How can an antibody grip a protein surface where charged side chains lie among aromatic rings and small polar groups? Covering oily patches is generally favourable, but any charge buried along the way needs a partner to replace the water it loses. The target here is a galectin-2-like protein from placental mammals, possibly a single domain of it, and the binder is an antibody Fv. Every structure and outcome below is computed, not measured.

Target sequence: MEMKMGMTFTIKGKIHNCIDSFYIKLGQGKDLLNLVFNPRFDESAIVLNSWDGTNWGQELRVDHMCFSPGSDVKFTMVFQGNQFQVTLPDGYVISFPNRTSALRLCKWSLRLLLSS

Starting design: VH: QVQLPESGPRLVKPSETLSLTCSVSGESILKSDRIWTWIRQHPGKGLEWIGNIDLVLFKLYSPSLKTRLTISIDTSKNQFYLRLNSATAADTAVYYCARATADDDLPTDDPLFMDVWGQGTTVTVSS VL: DIVMTQSPLSLPVTPGEPASISCRSSQSLVDIFGYTVLDWYLQKPGQSPQLLIYLASKRASGVPDRFSGSGSGTYFTLKISRVEAEDVGVYYCMQSLGGFYTFGQGTKVEIK

This is the structural model for those sequences.
């Protein structure tokens, strides 16, 4: 499925219980990652970045950690065209720029997030 | 044509570190839809996943090996590595590296399957 | 951890006959996207494993039509419609749910 501007993507699942981090990747295809959303338990931070096919962009690091291994989670992402808004389970909102001109996203990946 | 030769010492003494190299030829290791994987097979036994590494430097280790295991990548040499500390006879096995990749026809890169395997290298841990 | 259990562990066959191997998981292998993350590998004698089936039912490139996979949830089957001599080896199912991989014990297929 494509993720078009204005669509809300609801993520519901269970975080694996023996891990140091998990991530969600959203991309426009062709090895381009518009958002890598990477809560890192071992760093007590959420790391957001983009991959342009050759280089990582500038990291956004957020100290607001409301995830824990083994817990059930529900949170949302909204693609607004020029940016992403991620609403965490406790309602905290993170904004991250879309560093390309893409208006549609067609690739995603979730690592260490299991269906409940 | 992608190939994944494994290399490293074939004999390791107990308590020493088991170290292997997987050389990736035929494509760049810098791809967002690839996971670079180590698997082993004990004599007369089945396959056991060891761990993997990807572009994000996201490392995932088998829980039984995690405390002794390091997997790393050198993008300039197009190689990834296995280090297993404090080797014992129980680590004697054939070691394989493998490429896990996604189906390009799917909208997700999550289902990853190992479509290219190395030839395997036998490592014996013995005094 | 997800436990993968194969049956039978040894399967003697006559060429031309069908063969069937089952694999059971200790929990559902349906991922968050709705895909069933169950693969089948064949290790021929003296060789590295090779991919046969991914996502429970999709044949890998170059795999003959006589191989088919089916199943969902916790029970899966690999079928060979007409076994050929080159099909001997050890067959492994593998789950990759959440990025952790677990193999079944293997099923040794050999000529009677």
């Amino acid at each position: 499925m494509e993720m078009k501007m204005g669509m809300t993507f609801t993520i519901k699942g269970k975080i694996h219980n023996c891990i140091d981090s998990f991530y969600i990747k959203l991309g426009q295809g062709k090895d381009l990652l518009n958002l890598v959303f990477n809560p890192r338990f071992d760093e007590s931070a959420i790391v957001l970045n983009s991959w342009d096919g050759t280089n990582w962009g500038q990291e956004l690091r957020v100290d607001h950690m409301c995830f824990s291994p083994g817990s059930d989670v529900k949170f949302t992402m909204v693609f607004q065209g020029n940016q992403f808004q991620v609403t965490l389970p406790d309602g905290y909102v993170i904004s991250f720029p879309n560093r390309t001109s893409a208006l549609r996203l067609c690739k995603w990946s979730l690592r260490l997030l299991l269906s409940s | 044509q992608v190939q994944l030769p494994e290399s490293g010492p074939r004999l390791v003494k107990p308590s020493e570190t088991l170290s292997l190299t997987c050389s990736v030829s035929g494509e760049s290791i810098l791809k967002s839809d690839r996971i670079w994987t180590w698997i082993r097979q004990h004599p007369g036994k089945g396959l056991e996943w060891i761990g993997n590494i990807d572009l994000v430097l996201f490392k995932l280790y088998s829980p039984s090996l995690k405390t002794r295991l390091t997997i790393s990548i050198d993008t300039s040499k197009n190689q990834f590595y296995l280090r297993l500390n404090s080797a014992t006879a129980a680590d004697t096995a054939v070691y394989y590296c493998a490429r896990a990749t996604a189906d390009d026809d799917l909208p997700t890169d999550d289902p990853l399957f190992m479509d290219v395997w190395g030839q395997g290298t036998t490592v014996t841990v013995s005094s | 951890d997800i436990v993968m259990t194969q049956s039978p562990l040894s399967l003697p066959v006559t060429p031309g006959e069908p063969a069937s191997i089952s694999c059971r998981s200790s929990q559902s292998l349906v991922d968050i996207f709705g895909y069933t993350v169950l693969d089948w590998y064949l290790q021929k004698p003296g060789q590295s494993p090779q991919l046969l089936i991914y996502l429970a039912s999709k044949r890998a490139s170059g795999v003959p039509d006589r191989f088919s996979g089916s199943g969902s949830g916790t029970y899966f089957t690999l079928k060979i419609s007409r076994v050929e001599a080159e099909d001997v080896g050890v067959y492994y199912c593998m789950q990759s749910l959440g990025g952790f991989y677990t193999f079944g014990q293997g099923t040794k297929v050999e000529i009677k």

Binder residues are marked HC (heavy chain) or LC (light chain) and numbered sequentially along each chain; unmarked residues are the target's. Each step mutates the parent, the best design so far.

## Step 1

Q: HC D104 grazes K107, LC L97 has no steady contact, and LC F100 rests against H16, I19 and L112. Does HC D104→N + LC L97→I + LC F100→I make a better or a worse predicted binder?

A: Neither; it stays comparable, and the parent stands. LC I100 keeps only H16, while the other new residues merely brush the target. The large ring seems dispensable in this combination.

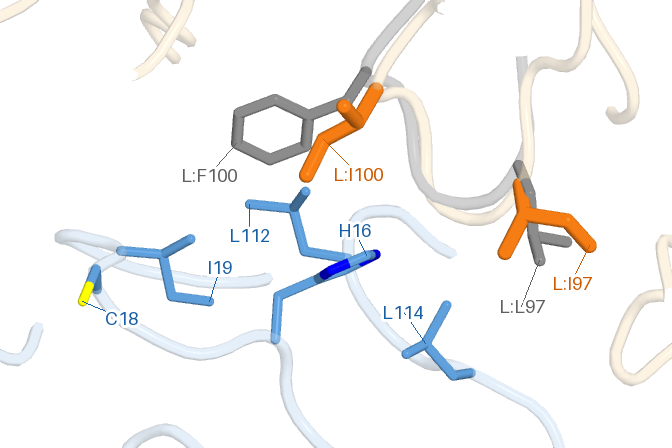
LC F100→I and LC L97→I near H16, I19 and L112, with old side chains gray, new ones orange and target residues blue. Throughout, dashed lines are the polar contacts of just the one model drawn; the text follows the consensus of the predictions, so the two can differ.

## Step 2

Q: HC L106 hydrogen-bonds through its backbone to K107; HC T108 lies against W108 and bonds to its backbone. True or false: HC L106→P + HC T108→I is predicted to bind less tightly than the parent.

A: True, so it is dropped. Both hydrogen bonds vanish, plausibly because proline lacks a backbone NH and isoleucine a hydroxyl.

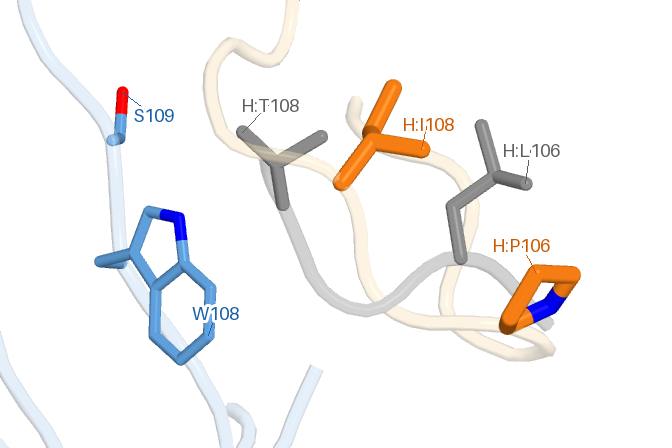
HC T108→I and HC L106→P beside W108 and S109.

## Step 3

Q: HC D110 hydrogen-bonds to S109 and the L110 backbone; LC I32 touches L110 and L113. Is HC D110→N + LC I32→S a stronger or a weaker predicted binder?

A: Neither; it is about equivalent, and the parent stays. HC N110 retains the L110 bond, while LC S32 loses contact. HC D109 trades its K107 salt bridge for a bond to S109, so rearrangement may offset the losses.

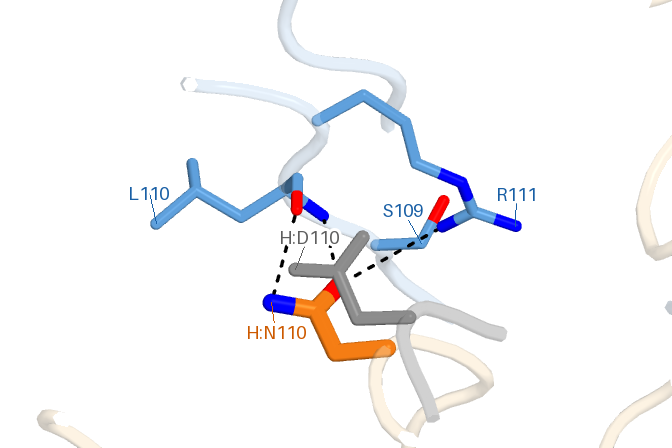
HC D110→N beside S109, L110 and R111.

## Step 4

Q: HC I35 grazes R111, and HC L55 leans on W51. Is predicted complex formation favoured or disfavoured by HC I35→D + HC L55→F?

A: Favoured; this becomes the parent. HC D35 forms a salt bridge with R111, and HC F55 spans L33, W51 and W56. An acid suits the arginine and a broad ring suits the tryptophans, so either or both may account for the gain.

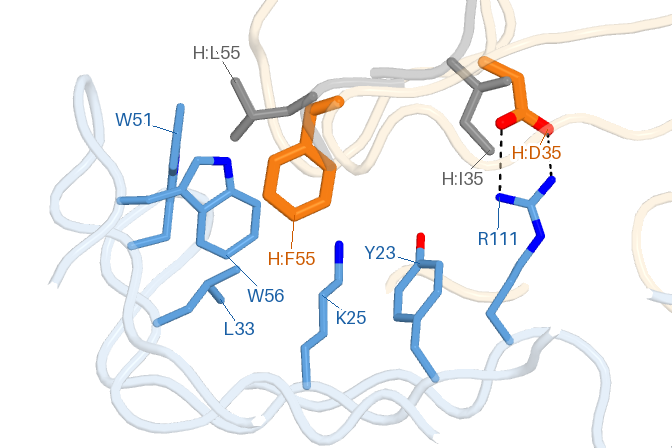
HC L55→F and HC I35→D among L33, W51, W56 and R111.

## Step 5

Q: HC D33 sits near the like-charged D31, HC T108 bonds to the W108 backbone, and HC D109 pairs with K25 and K107. How is predicted binding affected by HC D33→Y + HC T108→Q + HC D109→E?

A: Negatively; the parent stays. HC Y33 lies against K30 and D31, HC Q108 touches W108 without the bond, and HC E109 pairs only with K25. The lost polar contacts may outweigh any relief from repulsion.

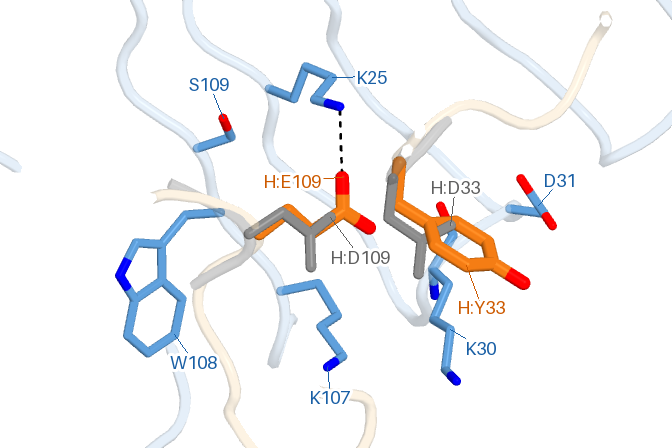
HC D109→E and HC D33→Y near K25, K30, D31 and K107.

## Step 6

Q: HC S32 hydrogen-bonds to K25, K30 and D31, HC D110 to S109 and L110; LC I32 touches L110, L114 and S115. Plainly, does HC S32→Y + HC D110→Q + LC I32→F help or harm predicted binding?

A: It harms, and is dropped. HC Y32 covers D31 and L33 but bonds only to K25, HC Q110 loses its hydrogen bonds, and LC F32 loses L114. Tyrosine may be too bulky for serine's polar niche.

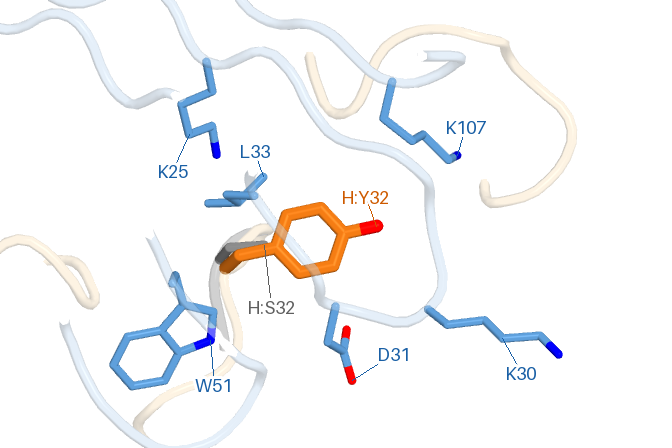
HC S32→Y near K25, K30, D31 and L33.

## Step 7

Q: HC F58 nestles against S21, Y23, R111 and L112; HC P107 shares a backbone hydrogen bond with W108. Does HC F58→W + HC P107→T make a better or a worse predicted binder?

A: Neither, so the parent remains. HC W58 gives up L112 but bonds to the S21 backbone, and HC T107 only skims W108. The site apparently accommodates either ring.

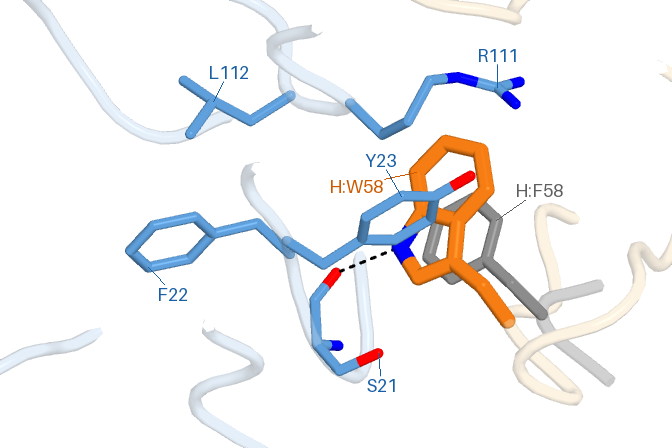
HC F58→W among S21, Y23, R111 and L112.

## Step 8

Q: HC D35 pairs with R111, which HC L112 just brushes. True or false: HC D35→P + HC L112→H is predicted to bind less tightly than the parent.

A: True; it is set aside. HC H112 settles against R111, but HC P35 cannot form the salt bridge. The arginine probably wants a countercharge more than extra cover.

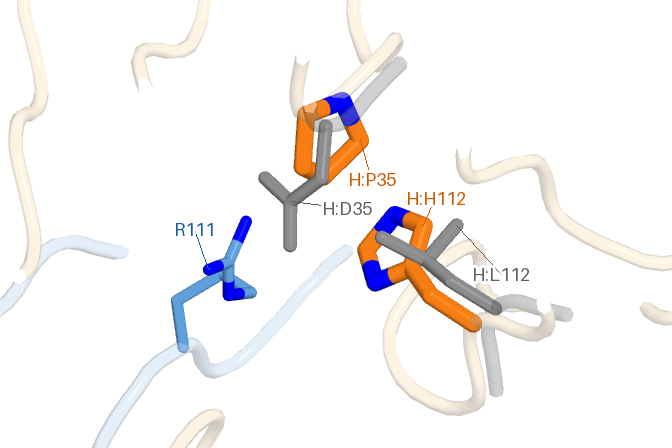
HC D35→P and HC L112→H around R111.

## Step 9

Q: HC D33 lies near D31, HC L106 bonds through its backbone to K107, and HC L112 grazes R111. Is HC D33→V + HC L106→Y + HC L112→S a stronger or a weaker predicted binder?

A: A much weaker one, and the parent stays. HC V33 only skims K25, and the other new residues make no lasting contact. These modest losses do not fully explain so large a drop.

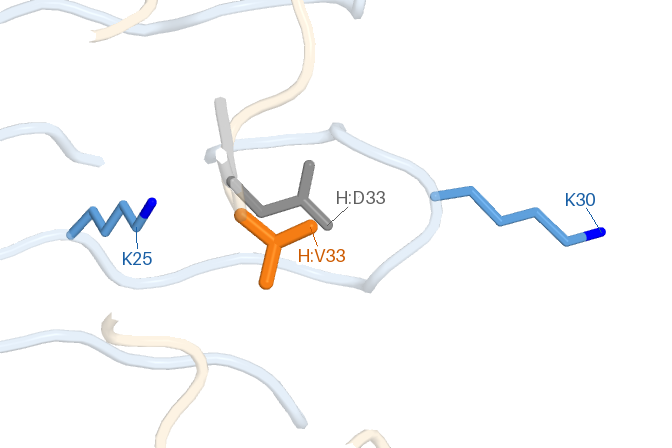
HC D33→V near K25 and K30.

## Step 10

Q: HC D54 bonds to Y23 and pairs with R111, HC P107 bonds to the W108 backbone, and LC F33 touches W108 and L110. Is predicted complex formation favoured or disfavoured by HC D54→V + HC P107→Y + LC F33→W?

A: Disfavoured; it is dropped. HC Y107 adds contact with M1 and LC W33 with S109, but HC V54 merely rests on Y23. Losing the acid's hydrogen bond and salt bridge is the likeliest cost.

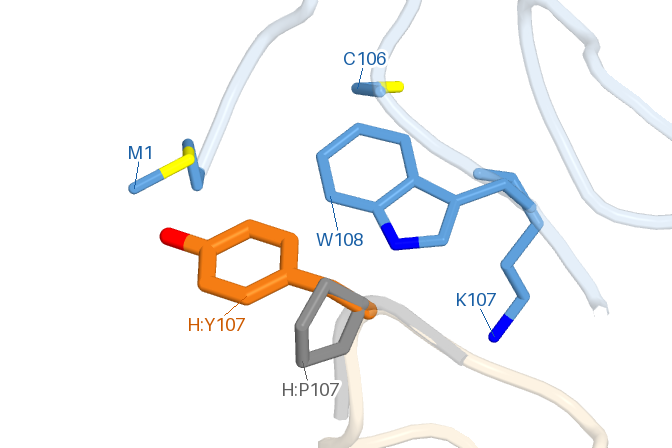
HC P107→Y near M1, K107 and W108.

## Step 11

Q: HC S32 bonds to K25, K30 and D31, HC D54 engages Y23 and R111, and HC D109 pairs with K25 and K107. How is predicted binding affected by HC S32→Y + HC D54→N + HC D109→G?

A: Very negatively; the parent stands. HC Y32 touches D31, L33 and W51 without hydrogen bonds, while HC N54 and HC G109 hardly reach the target. Stripping several polar anchors together probably explains the large fall.

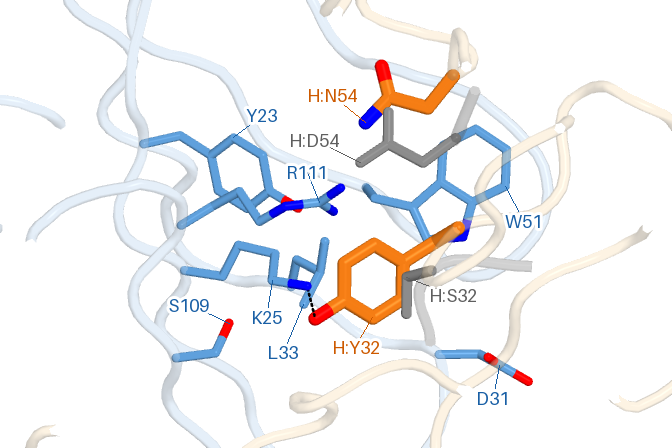
HC S32→Y and HC D54→N near Y23, D31, L33 and R111.

## Step 12

Q: HC P107 bonds to the W108 backbone, HC D110 bonds to S109 and L110, and LC Y101 has no steady contact. Plainly, does HC P107→E + HC D110→Q + LC Y101→A help or harm predicted binding?

A: It helps, and becomes the parent. The new residues make little or no contact, so they offer no direct explanation. Elsewhere, HC F55 gains a backbone bond to W56, and HC V56 reaches V36 and N38, suggesting that CDR-H2 seats better.

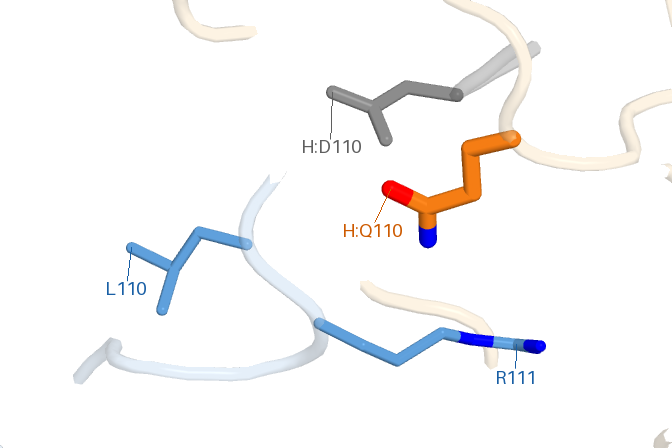
HC D110→Q near L110 and R111, with the old binder laid onto the new pose.

## Step 13

Q: HC D104 grazes K30; HC D109 pairs with K25 and K107 and bonds to S109. Does HC D104→E + HC D109→L make a better or a worse predicted binder?

A: A worse one, so it is dropped. HC E104 still only grazes K30, while HC L109 touches K25, K30 and S109 without salt bridges. Leucine likely suits these lysines poorly, and CDR-H2 also loses backbone bonds.

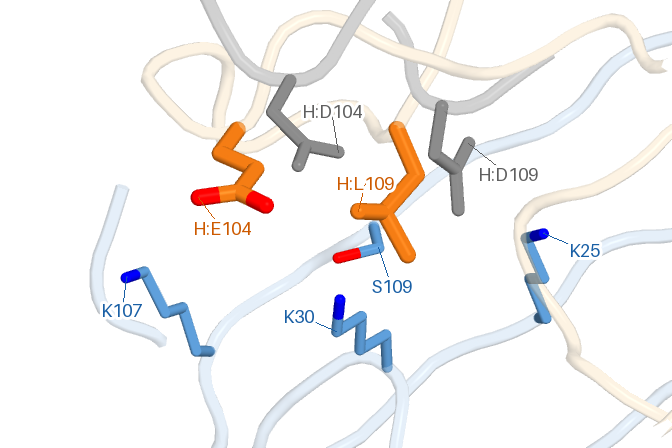
HC D109→L and HC D104→E among K25, K30 and K107.

## Step 14

Q: HC L30 rests on W51, and HC D33 now pairs with K30. True or false: HC L30→I + HC D33→E is predicted to bind less tightly than the parent.

A: True, by a wide margin; the parent stays. HC I30 keeps W51, but HC E33 loses contact, and CDR-H2 loses backbone bonds to W56 and R40. Side-chain shape and length seem to matter even when the chemistry is conserved.

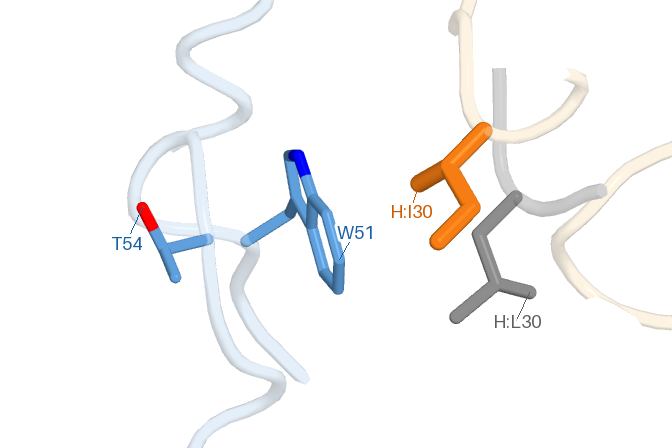
HC L30→I beside W51 and T54.

## Step 15

Q: HC F55 covers L33, W51 and W56, HC Q110 skims L110 and R111, and LC G98 grazes L112. Is HC F55→L + HC Q110→N + LC G98→Q a stronger or a weaker predicted binder?

A: Far weaker, and it is dropped. HC N110 bonds to the L110 backbone and LC Q98 touches L112 and L114, but HC L55 loses L33 and the backbone bond to W56. The pose shifts, and HC D33 and HC D54 lose their salt bridges. The ring may help hold everything in register.

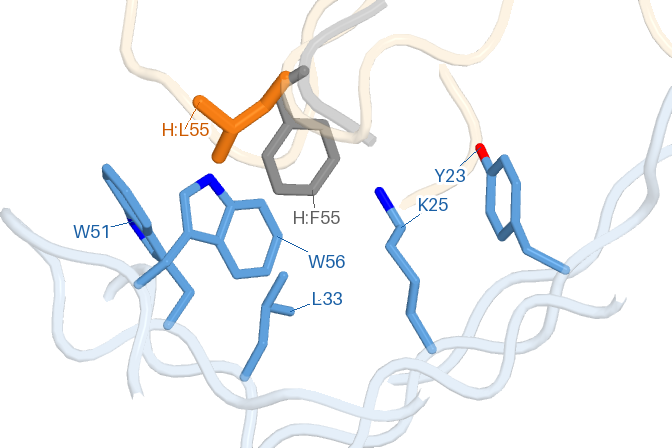
HC F55→L among L33, W51 and W56.

## Step 16

Q: HC L30 rests on W51, and HC Q110 skims L110 and R111. Is predicted complex formation favoured or disfavoured by HC L30→H + HC Q110→L?

A: Disfavoured; the parent remains. HC H30 keeps W51, and HC L110 touches S109 and R111. As in step 14, CDR-H2 loses backbone bonds to W56 and R40, hinting that HC L30 supports that loop.

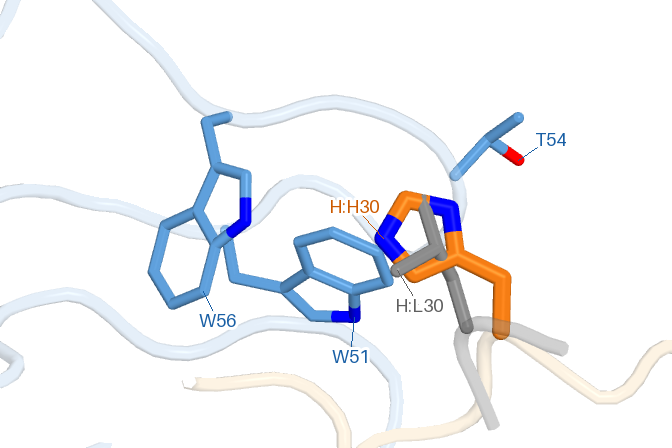
HC L30→H near W51, T54 and W56.

## Step 17

Q: LC V37 has no steady contact, and LC G98 grazes L112. How is predicted binding affected by LC V37→Y + LC G98→Q?

A: Positively; this is carried forward. LC Q98 hydrogen-bonds to H16, a plausible source of the gain, though it makes no such bond in step 15's shifted pose. LC Y37 stays off the target but could contribute indirectly.

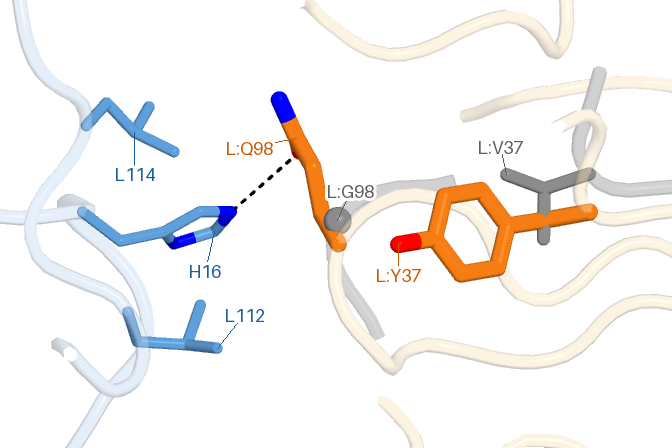
LC G98→Q and LC V37→Y, shown with H16, L112 and L114.

## What this target wants

The best design comes from step 17. It carries HC I35→D + HC L55→F + HC P107→E + HC D110→Q + LC V37→Y + LC G98→Q + LC Y101→A and is predicted to bind far better than the start, with a confidently modelled interface.

Final design: VH: QVQLPESGPRLVKPSETLSLTCSVSGESILKSDRDWTWIRQHPGKGLEWIGNIDFVLFKLYSPSLKTRLTISIDTSKNQFYLRLNSATAADTAVYYCARATADDDLETDQPLFMDVWGQGTTVTVSS VL: DIVMTQSPLSLPVTPGEPASISCRSSQSLVDIFGYTYLDWYLQKPGQSPQLLIYLASKRASGVPDRFSGSGSGTYFTLKISRVEAEDVGVYYCMQSLQGFATFGQGTKVEIK

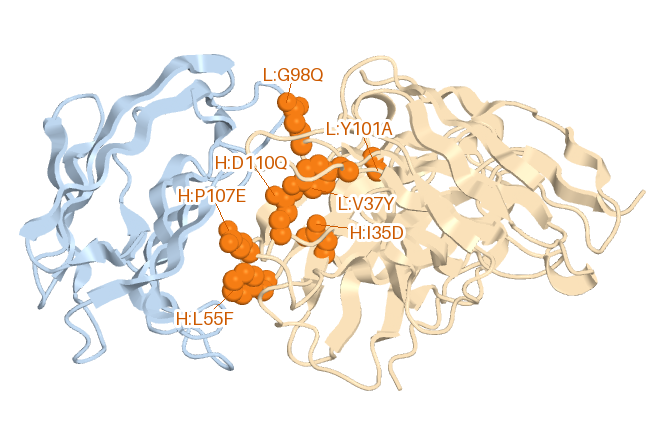
The final complex, with the target pale blue, the binder pale orange and side chains that differ from the start as orange spheres.

The predictions favour aspartates facing the target's basic residues: HC D35 and HC D54 at R111, HC D33 at K30, and HC D109 at K25 and K107. Alongside them, they favour a hydrophobic centre, with HC F55 across L33, W51 and W56, HC L30 on W51, HC V56 by Y23 and V36, and an aromatic ring at HC position 58. Small, polar HC S32 suits the K30 loop, and the amide of LC Q98 suits H16. Hydrogen bonds from HC positions 107 and 110 appear expendable.

Because the mutations come in groups, individual credit is uncertain. Still, the predictions argue against neutralising or lengthening those aspartates, adding bulk at HC S32, replacing HC L30 or shrinking HC F55.